Q: What surface does the binder cover? The target is a zinc-ribbon domain containing protein from Burkholderiales: MSTLIDRTKWSDASRRSSGHYDAQATEYEGIRCQCRKCTRSFVFSAEEQKTTYEVEKRFVWYLPKYCKECIDGD
The starting antibody Fv is: VH: EVQLLESGGGLVQPGGSLRLSCAASGFNFKKSAMSWVRQAPGKGLEWVSAISQNGGNIYYADSVKGRFTISRDNSKNTLYLQMNSLRAEDTAVYYCAKDRFRLRILDFWGQGTLVTVSS VL: DIVMTQSPDSLAVSLGERATINCKSSQSLYFEYNDDNALAWYQQKPGQPPKLLIYWADLRASGVPDRFSGSGSGTDFTLTISSLQAEDVAVYYCQQSYTSLYTFGQGTKVEIK

In silico complex, binder last:
């Protein structure tokens, strides 16, 4: 499983404004988030981040607000 | 459990130097950004500096830029603040804090170490 | 720099009553991409280091009692303690992290009347 960061696939905005991301980081790493609906802790995985920032081109400061159960359970 | 322990504070004359250390345990230090925040006696909080987990991003408050150097040794789980050209207004308790850089919060703070700069 | 201004500088509130602290930023802290605000609240009890209470304007940190709540957006934010307890005597700070150069408000001292 490859979670290597390919910054050439980031959106233009992300490449220009990545100051909250470690400039020397070479891999995505899962980050613990808190769901705004159920308040449970969940992980935004390295694989999800790669898809989100490189394929979906979301701004690199984006973090999910809801766990999968709360999104799917609506 | 997260623990942060600052050390290296003390009394120093204006123009002098000190090196602060912050020993970290209870979390994966090398995967966390860190900040220094200071508080002058009887005053509010002033953010001083931050360093990303790999040292790729380093920031300083204008009040200390050029005089203070933040660094880290991930093999020792230790954060450092080298303070040079100290001034009376640098007198403060210095806290290290676990900085969840991507969430932009300081979610755990140490007990602090007192630096007193006086002639 | 983004200037953070708190009001009042101090307040005295009877046990069990509501305490309200306001925080105003010199510019908007709103992130459109996340629909959140880069604003946190910290509590500092006498003789202790600060402790995170609220982040992203309204999300309670783990272990924080539900009598603490945050609200607001853009430039105007509020911390509310719905029923003040003796252990809530502290100085409260707001903090912006919209930029990489964090700044704090001057603090609000909360005392028991």
């Amino acid at each position: 499983m490859s979670t290597l960061i390919d910054r050439t696939k980031w959106s233009d905005a992300s490449r220009r404004s990545s100051g909250h991301y470690d400039a020397q980081a070479t891999e995505y790493e899962g980050i613990r988030c808190q769901c705004r609906k159920c308040t449970r802790s969940f992980v935004f995985s390295a694989e999800e981040q790669k898809t989100t920032y490189e394929v979906e081109k979301r701004f690199v400061w984006y973090l999910p607000k809801y766990c999968k159960e709360c999104i799917d359970g609506d | 459990e997260v623990q942060l322990l600052e050390s290296g504070g003390g009394l120093v004359q204006p123009g002098g130097s000190l090196r602060l250390s912050c020993a970290a345990s209870g979390f994966n230090f090398k995967k966390s950004a860190m900040s220094w925040v200071r508080q002058a006696p009887g005053k509010g909080l002033e953010w001083v500096s931050a360093i990303s987990q790999n040292g790729g991003n380093i920031y300083y408050a204008d009040s200390v830029k050029g005089r203070f150097t933040i660094s880290r040794d991930n093999s020792k789980n230790t954060l450092y603040l080298q303070m040079n050209s100290l001034r009376a207004e640098d007198t403060a308790v210095y806290y290290c804090a676990k900085d969840r850089f991507r969430l932009r919060i300081l979610d755990f703070w140490g007990q602090g170490t007192l630096v007193t700069v006086s002639s | 720099d983004i200037v953070m201004t708190q009001s009042p500088d101090s307040l005295a509130v009877s046990l069990g009553e509501r305490a309200t602290i306001n925080c105003k930023s010199s510019q908007s802290l709103y992130f459109e991409y996340n629909d959140d605000n880069a604003l946190a609240w910290y509590q500092q009890k006498p003789g202790q280091p600060p402790k995170l209470l609220i982040y992203w304007a309204d999300l309670r940190a783990s272990g924080v009692p539900d009598r603490f709540s945050g609200s607001g957006s853009g430039t105007d934010f509020t911390l509310t303690i719905s029923s003040l307890q003796a252990e809530d005597v502290a100085v409260y700070y707001c903090q912006q992290s919209y930029t990489s150069l964090y700044t704090f408000g001057q603090g609000t001292k909360v005392e028991i009347k």

A: The heavy chain covers the target loop around H20 and D22 and reaches I31, Q49 and Y53. The light chain covers target R36 and the loop from F59 to K65. Numbering is sequential along each chain. All structures and binding outcomes here are computed, not measured.

Q: If we make light-chain F31W, do we lose affinity?

A: No, predicted affinity is kept. This CDR-L1 ring still rests on target W61 and now reaches H20, without clear benefit. F31 stays.

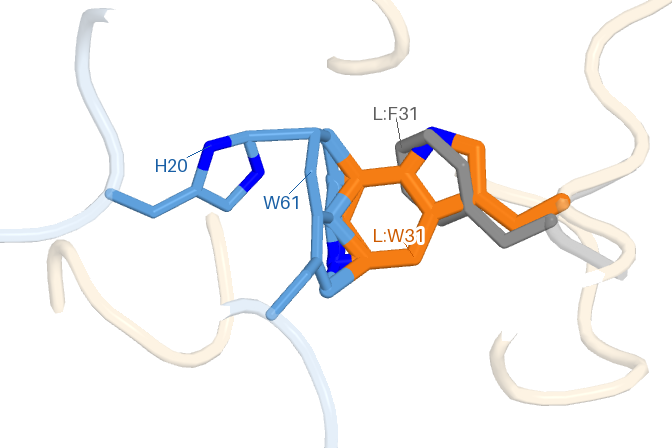
Light-chain F31W by target H20 and W61, with the old side chain gray, the new one orange and target residues blue. Throughout, dashed lines are the polar contacts of just the one model drawn; the text goes by what most predictions agree on, which may be fewer bonds.

Q: Should heavy-chain F101W go into the affinity-maturation round?

A: Optional; predicted binding seems unaffected. In CDR-H3, tryptophan keeps the contact with target H20 and hydrogen-bonds to the G19 backbone. Heavy-chain N57 loses its own bond there, perhaps cancelling the gain. The starting design stands.

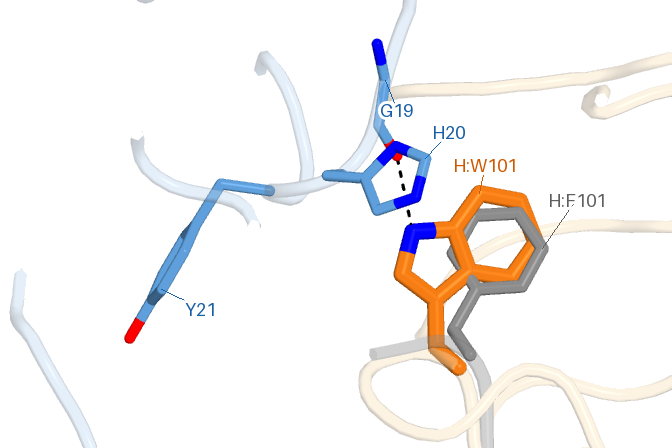
Heavy-chain F101W by target G19, H20 and Y21.

Q: Do heavy-chain G56K and Y59F with light-chain F31I and Y98A weaken or strengthen the grip?

A: They weaken it greatly in the prediction and are dropped. No reliable pose emerges. Y59F removes the hydroxyl that bonded to the target G19 backbone, and the light-chain substitutions strip rings from beside W61, but none can be blamed individually.

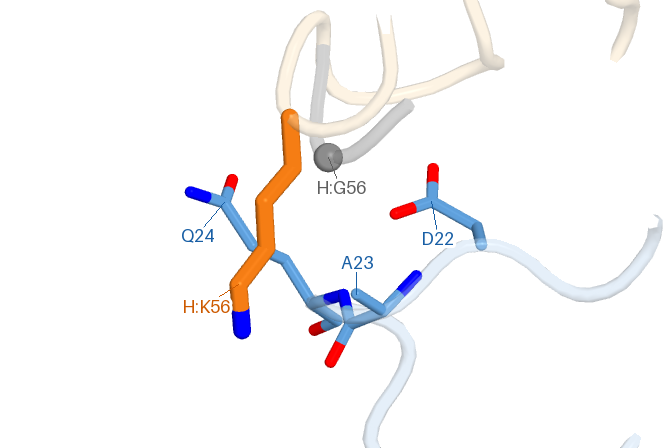
Heavy-chain G56K, laid onto the earlier design's pose, by target D22, A23 and Q24.

Q: Do heavy-chain G55R, G56S and R102L with light-chain S100Y disrupt association?

A: Yes, predicted association is badly disrupted, leaving the binder's placement uncertain. Three positions only grazed the target, whereas heavy-chain R102 hydrogen-bonded to Q49 and Y53. Leucine cannot do that, making it a suspect, though not an isolated one. The set is discarded.

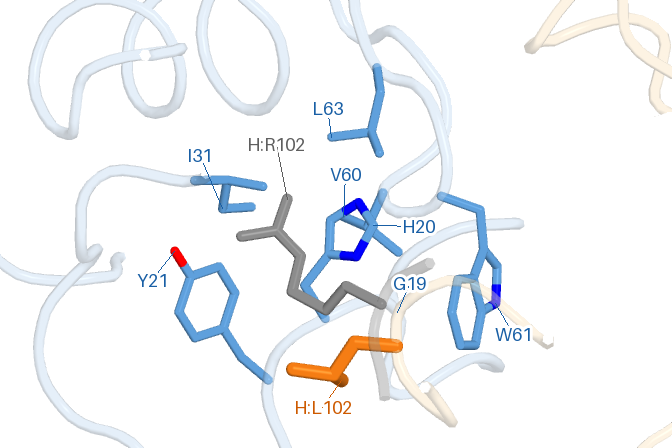
Heavy-chain R102L amid target H20, Y21, I31, W61 and L63.

Q: Is heavy-chain S52Y expected to increase affinity?

A: Yes, an increase is expected. This CDR-H2 serine hydrogen-bonded to target D22. Tyrosine instead bonds to the G19 backbone and lies across G19, Y21 and D22. Broader coverage of the loop probably outweighs the contacts lost elsewhere. This becomes the best design so far.

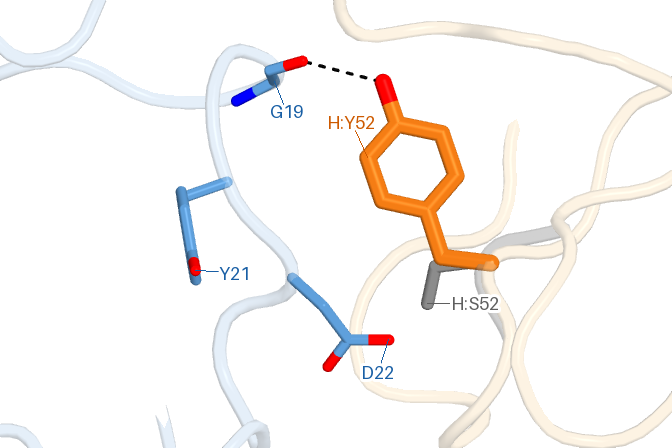
Heavy-chain S52Y by target G19, Y21 and D22.

Q: If we make heavy-chain R100E with light-chain F31L, D35F and D36N, do we lose affinity?

A: Yes, predicted affinity falls steeply, with no dependable pose. Heavy-chain R100 bonded to the target R32 backbone, light-chain F31 touched W61, and the aspartates paired with R36 and K65. Reversing or removing those charges may hurt, but the effects are inseparable. None is kept.

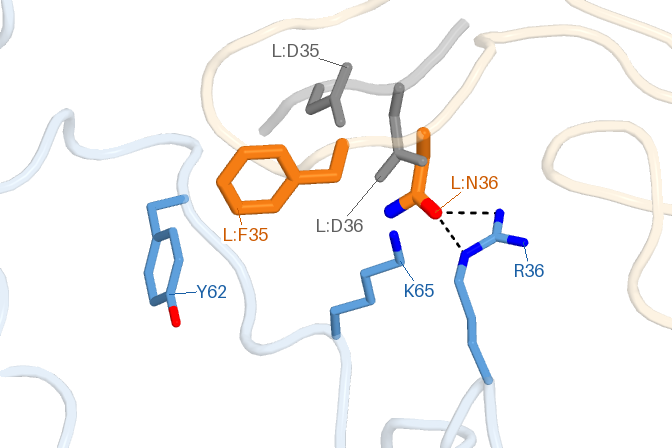
Light-chain D35F and D36N by target R36, Y62 and K65.

Q: Should heavy-chain K31H and F101Y with light-chain Y33V and D58Q go into the maturation round?

A: Yes; they seem to boost predicted binding. Heavy-chain H31 still meets target E29, light-chain V33 still meets F59, and light-chain Q58 only brushes R36. Heavy-chain Y101 shifts from H20 and Y21 to Y21 and D22, adding a hydrogen bond to the D22 backbone. This candidate cannot apportion credit, and all four enter the best design so far.

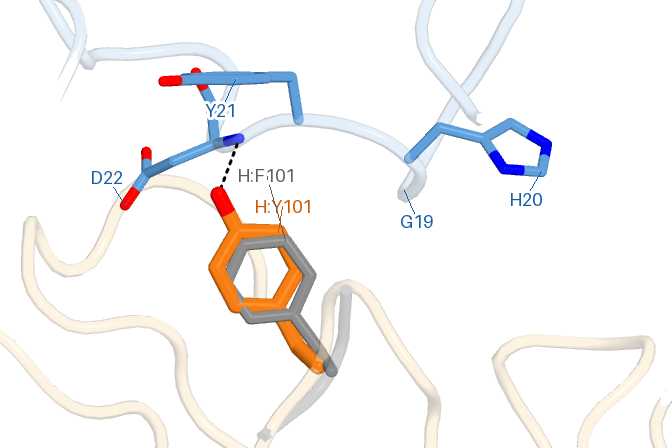
Heavy-chain F101Y by target G19, H20, Y21 and D22.

Q: Does light-chain D35S weaken or strengthen the grip?

A: Neither; the modelled grip is essentially unchanged. In this background, the CDR-L1 residue bonds to target K65 through its own backbone, which serine does equally well. D35 remains.

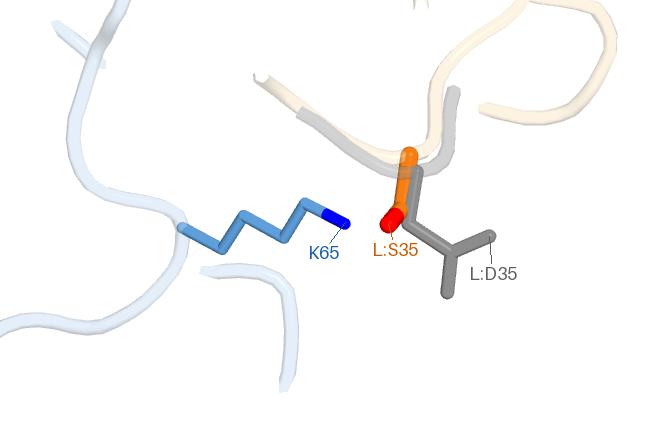
Light-chain D35S by target K65.

Q: Does heavy-chain R102I disrupt association?

A: Yes, predicted association is severely disrupted. Arginine lies along target Y21 and I31 and hydrogen-bonds to Q49 and Y53, while its backbone bonds to W61. Isoleucine touches only H20, and its CDR-H3 neighbours lose contacts too. The site seems to need both reach and a polar tip, so R102 stays.

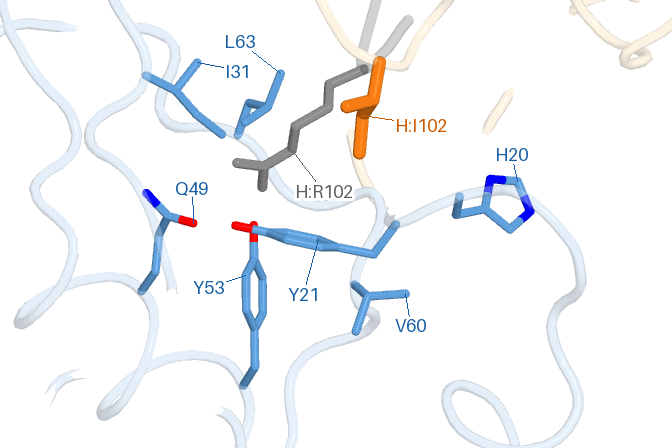
Heavy-chain R102I amid target H20, Y21, I31, Q49 and Y53.

Q: Is heavy-chain Y101F expected to increase affinity?

A: No; a large decrease is expected. Phenylalanine returns to target H20 and Y21 without the D22 backbone bond, and heavy-chain R102 lets go of Q49. This lone reversal suggests that the hydroxyl helps seat CDR-H3 and contributed to the earlier combined gain. Y101 is retained.

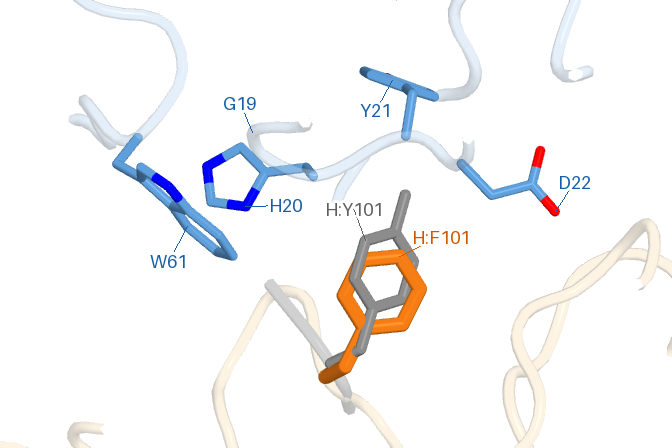
Heavy-chain Y101F by target H20, Y21 and D22.

Q: If we make light-chain W56Q, do we lose affinity?

A: Yes, predicted affinity falls. The CDR-L2 tryptophan presses against target R36 and W61, whereas glutamine merely skims R36. A broad ring probably fills this space better than a flexible amide. W56 stays.

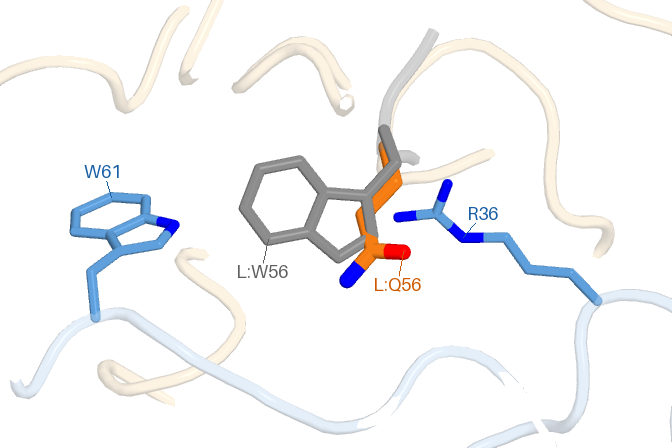
Light-chain W56Q by target R36 and W61.

Q: Should heavy-chain Y101W go into the maturation round?

A: No; it seems to undermine predicted binding. Tryptophan covers target Y21 and D22 but lacks the D22 backbone bond. It could match phenylalanine earlier, yet falls short of tyrosine, again pointing to the hydroxyl. Y101 remains.

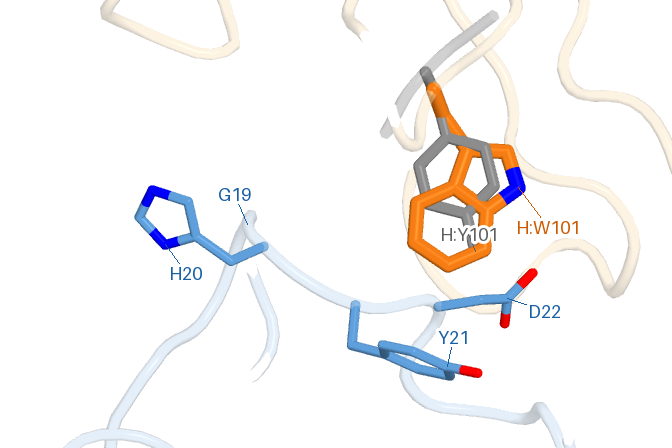
Heavy-chain Y101W by target Y21 and D22.

Q: Does heavy-chain R104Y weaken or strengthen the grip?

A: It weakens the modelled grip sharply and is not adopted. Arginine bonded to the target G19 backbone; tyrosine bonds to the H20 backbone and leans on that residue. Meanwhile heavy-chain R102 loses Q49 and W61, and L103 loses L63, so the ring may unsettle CDR-H3.

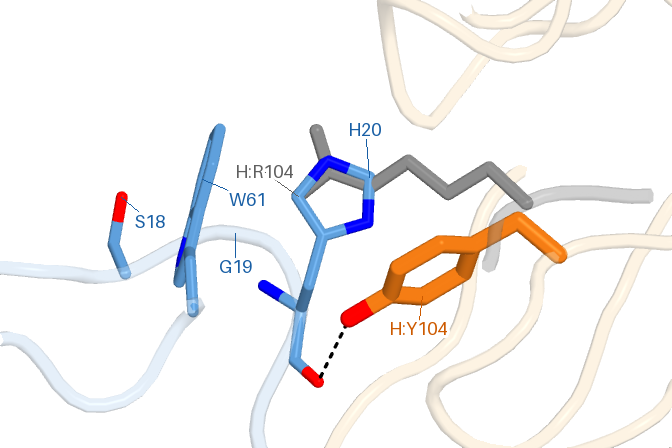
Heavy-chain R104Y by target S18, G19, H20 and W61.

Q: Does heavy-chain N54T disrupt association?

A: No, predicted association is unaffected. Threonine preserves the CDR-H2 hydrogen bonds to target D22 and the contact with Q24, so either small polar residue appears adequate. N54 stays.

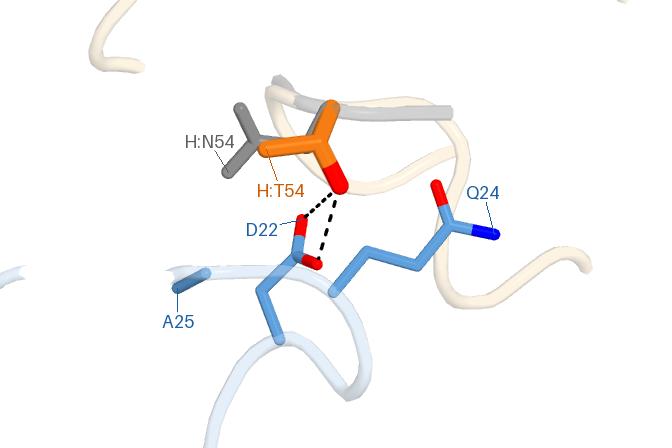
Heavy-chain N54T by target D22, Q24 and A25.

Q: Is heavy-chain R102Y expected to increase affinity?

A: No; a large decrease is expected. Tyrosine touches target H20 and I31 but bonds to neither Q49 nor Y53, and heavy-chain Y101 loses D22. A rigid ring, even with a hydroxyl, apparently cannot replace arginine's flexible, charged reach. R102 is kept.

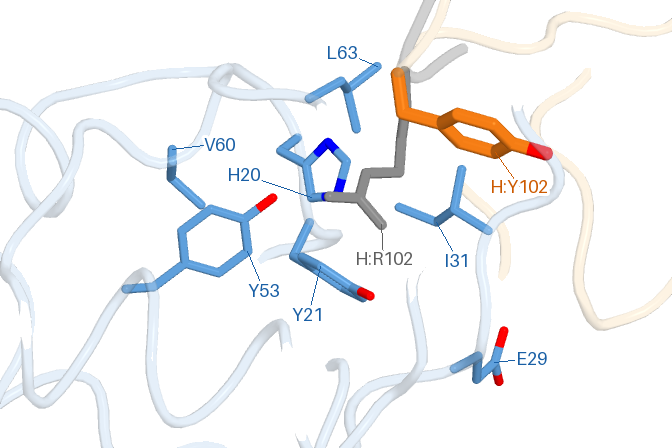
Heavy-chain R102Y amid target H20, Y21, I31 and Y53.

Q: If we make heavy-chain L103F, do we lose affinity?

A: No, we gain it in the prediction. Leucine touched target L63; phenylalanine spans both L63 and I31, and heavy-chain R102 now contacts L63 and the H20 backbone. Fuller coverage of this hydrophobic patch plausibly outweighs the hydrogen bonds lost to W61 and K65. F103 is carried forward.

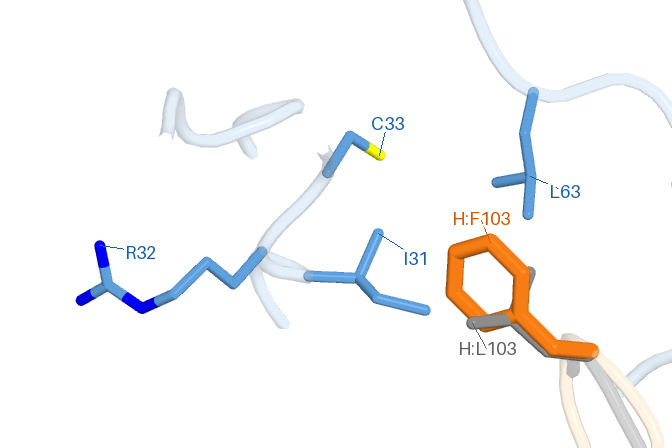
Heavy-chain L103F by target I31, R32, C33 and L63.

Q: Which design is best overall?

A: That last candidate, predicted to bind far better than the start, with a confidently modelled interface. It carries heavy-chain K31H, S52Y, F101Y and L103F, plus light-chain Y33V and D58Q: VH: EVQLLESGGGLVQPGGSLRLSCAASGFNFKHSAMSWVRQAPGKGLEWVSAIYQNGGNIYYADSVKGRFTISRDNSKNTLYLQMNSLRAEDTAVYYCAKDRYRFRILDFWGQGTLVTVSS VL: DIVMTQSPDSLAVSLGERATINCKSSQSLYFEVNDDNALAWYQQKPGQPPKLLIYWAQLRASGVPDRFSGSGSGTDFTLTISSLQAEDVAVYYCQQSYTSLYTFGQGTKVEIK

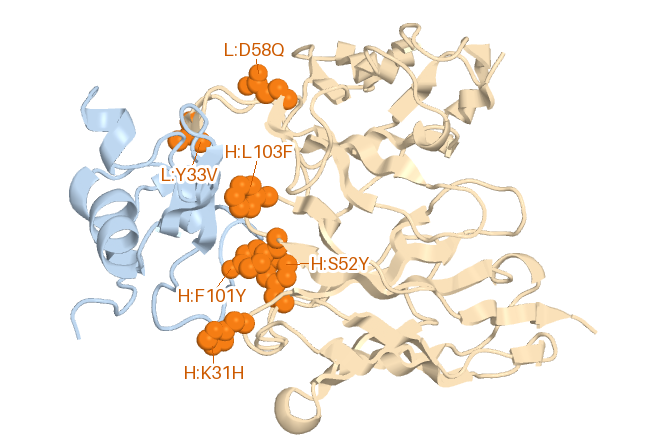
The final complex, with the target pale blue, the binder pale orange and side chains differing from the start as orange spheres.

Q: What does this target want from a binder?

A: The predictions favor an interface centred on heavy-chain CDR-H3: tyrosine at 101 bonding to the target D22 backbone, arginine at 102 reaching Q49 and Y53, phenylalanine at 103 covering I31 and L63, and arginine at 104 bonding to the backbone around G19. They also favor tyrosine at heavy-chain 52 over the G19 to D22 loop, and tryptophan at light-chain 56 against the target's R36, W61 and L63 region.

There is latitude for asparagine or threonine at heavy-chain 54, phenylalanine or tryptophan at light-chain 31, and aspartate or serine at light-chain 35, though extra contacts alone do not ensure a predicted gain. The predictions argue against giving up the hydroxyl at heavy-chain 101, replacing heavy-chain R102 or R104 with hydrophobic or aromatic residues, and trading the ring at light-chain 56 for an amide.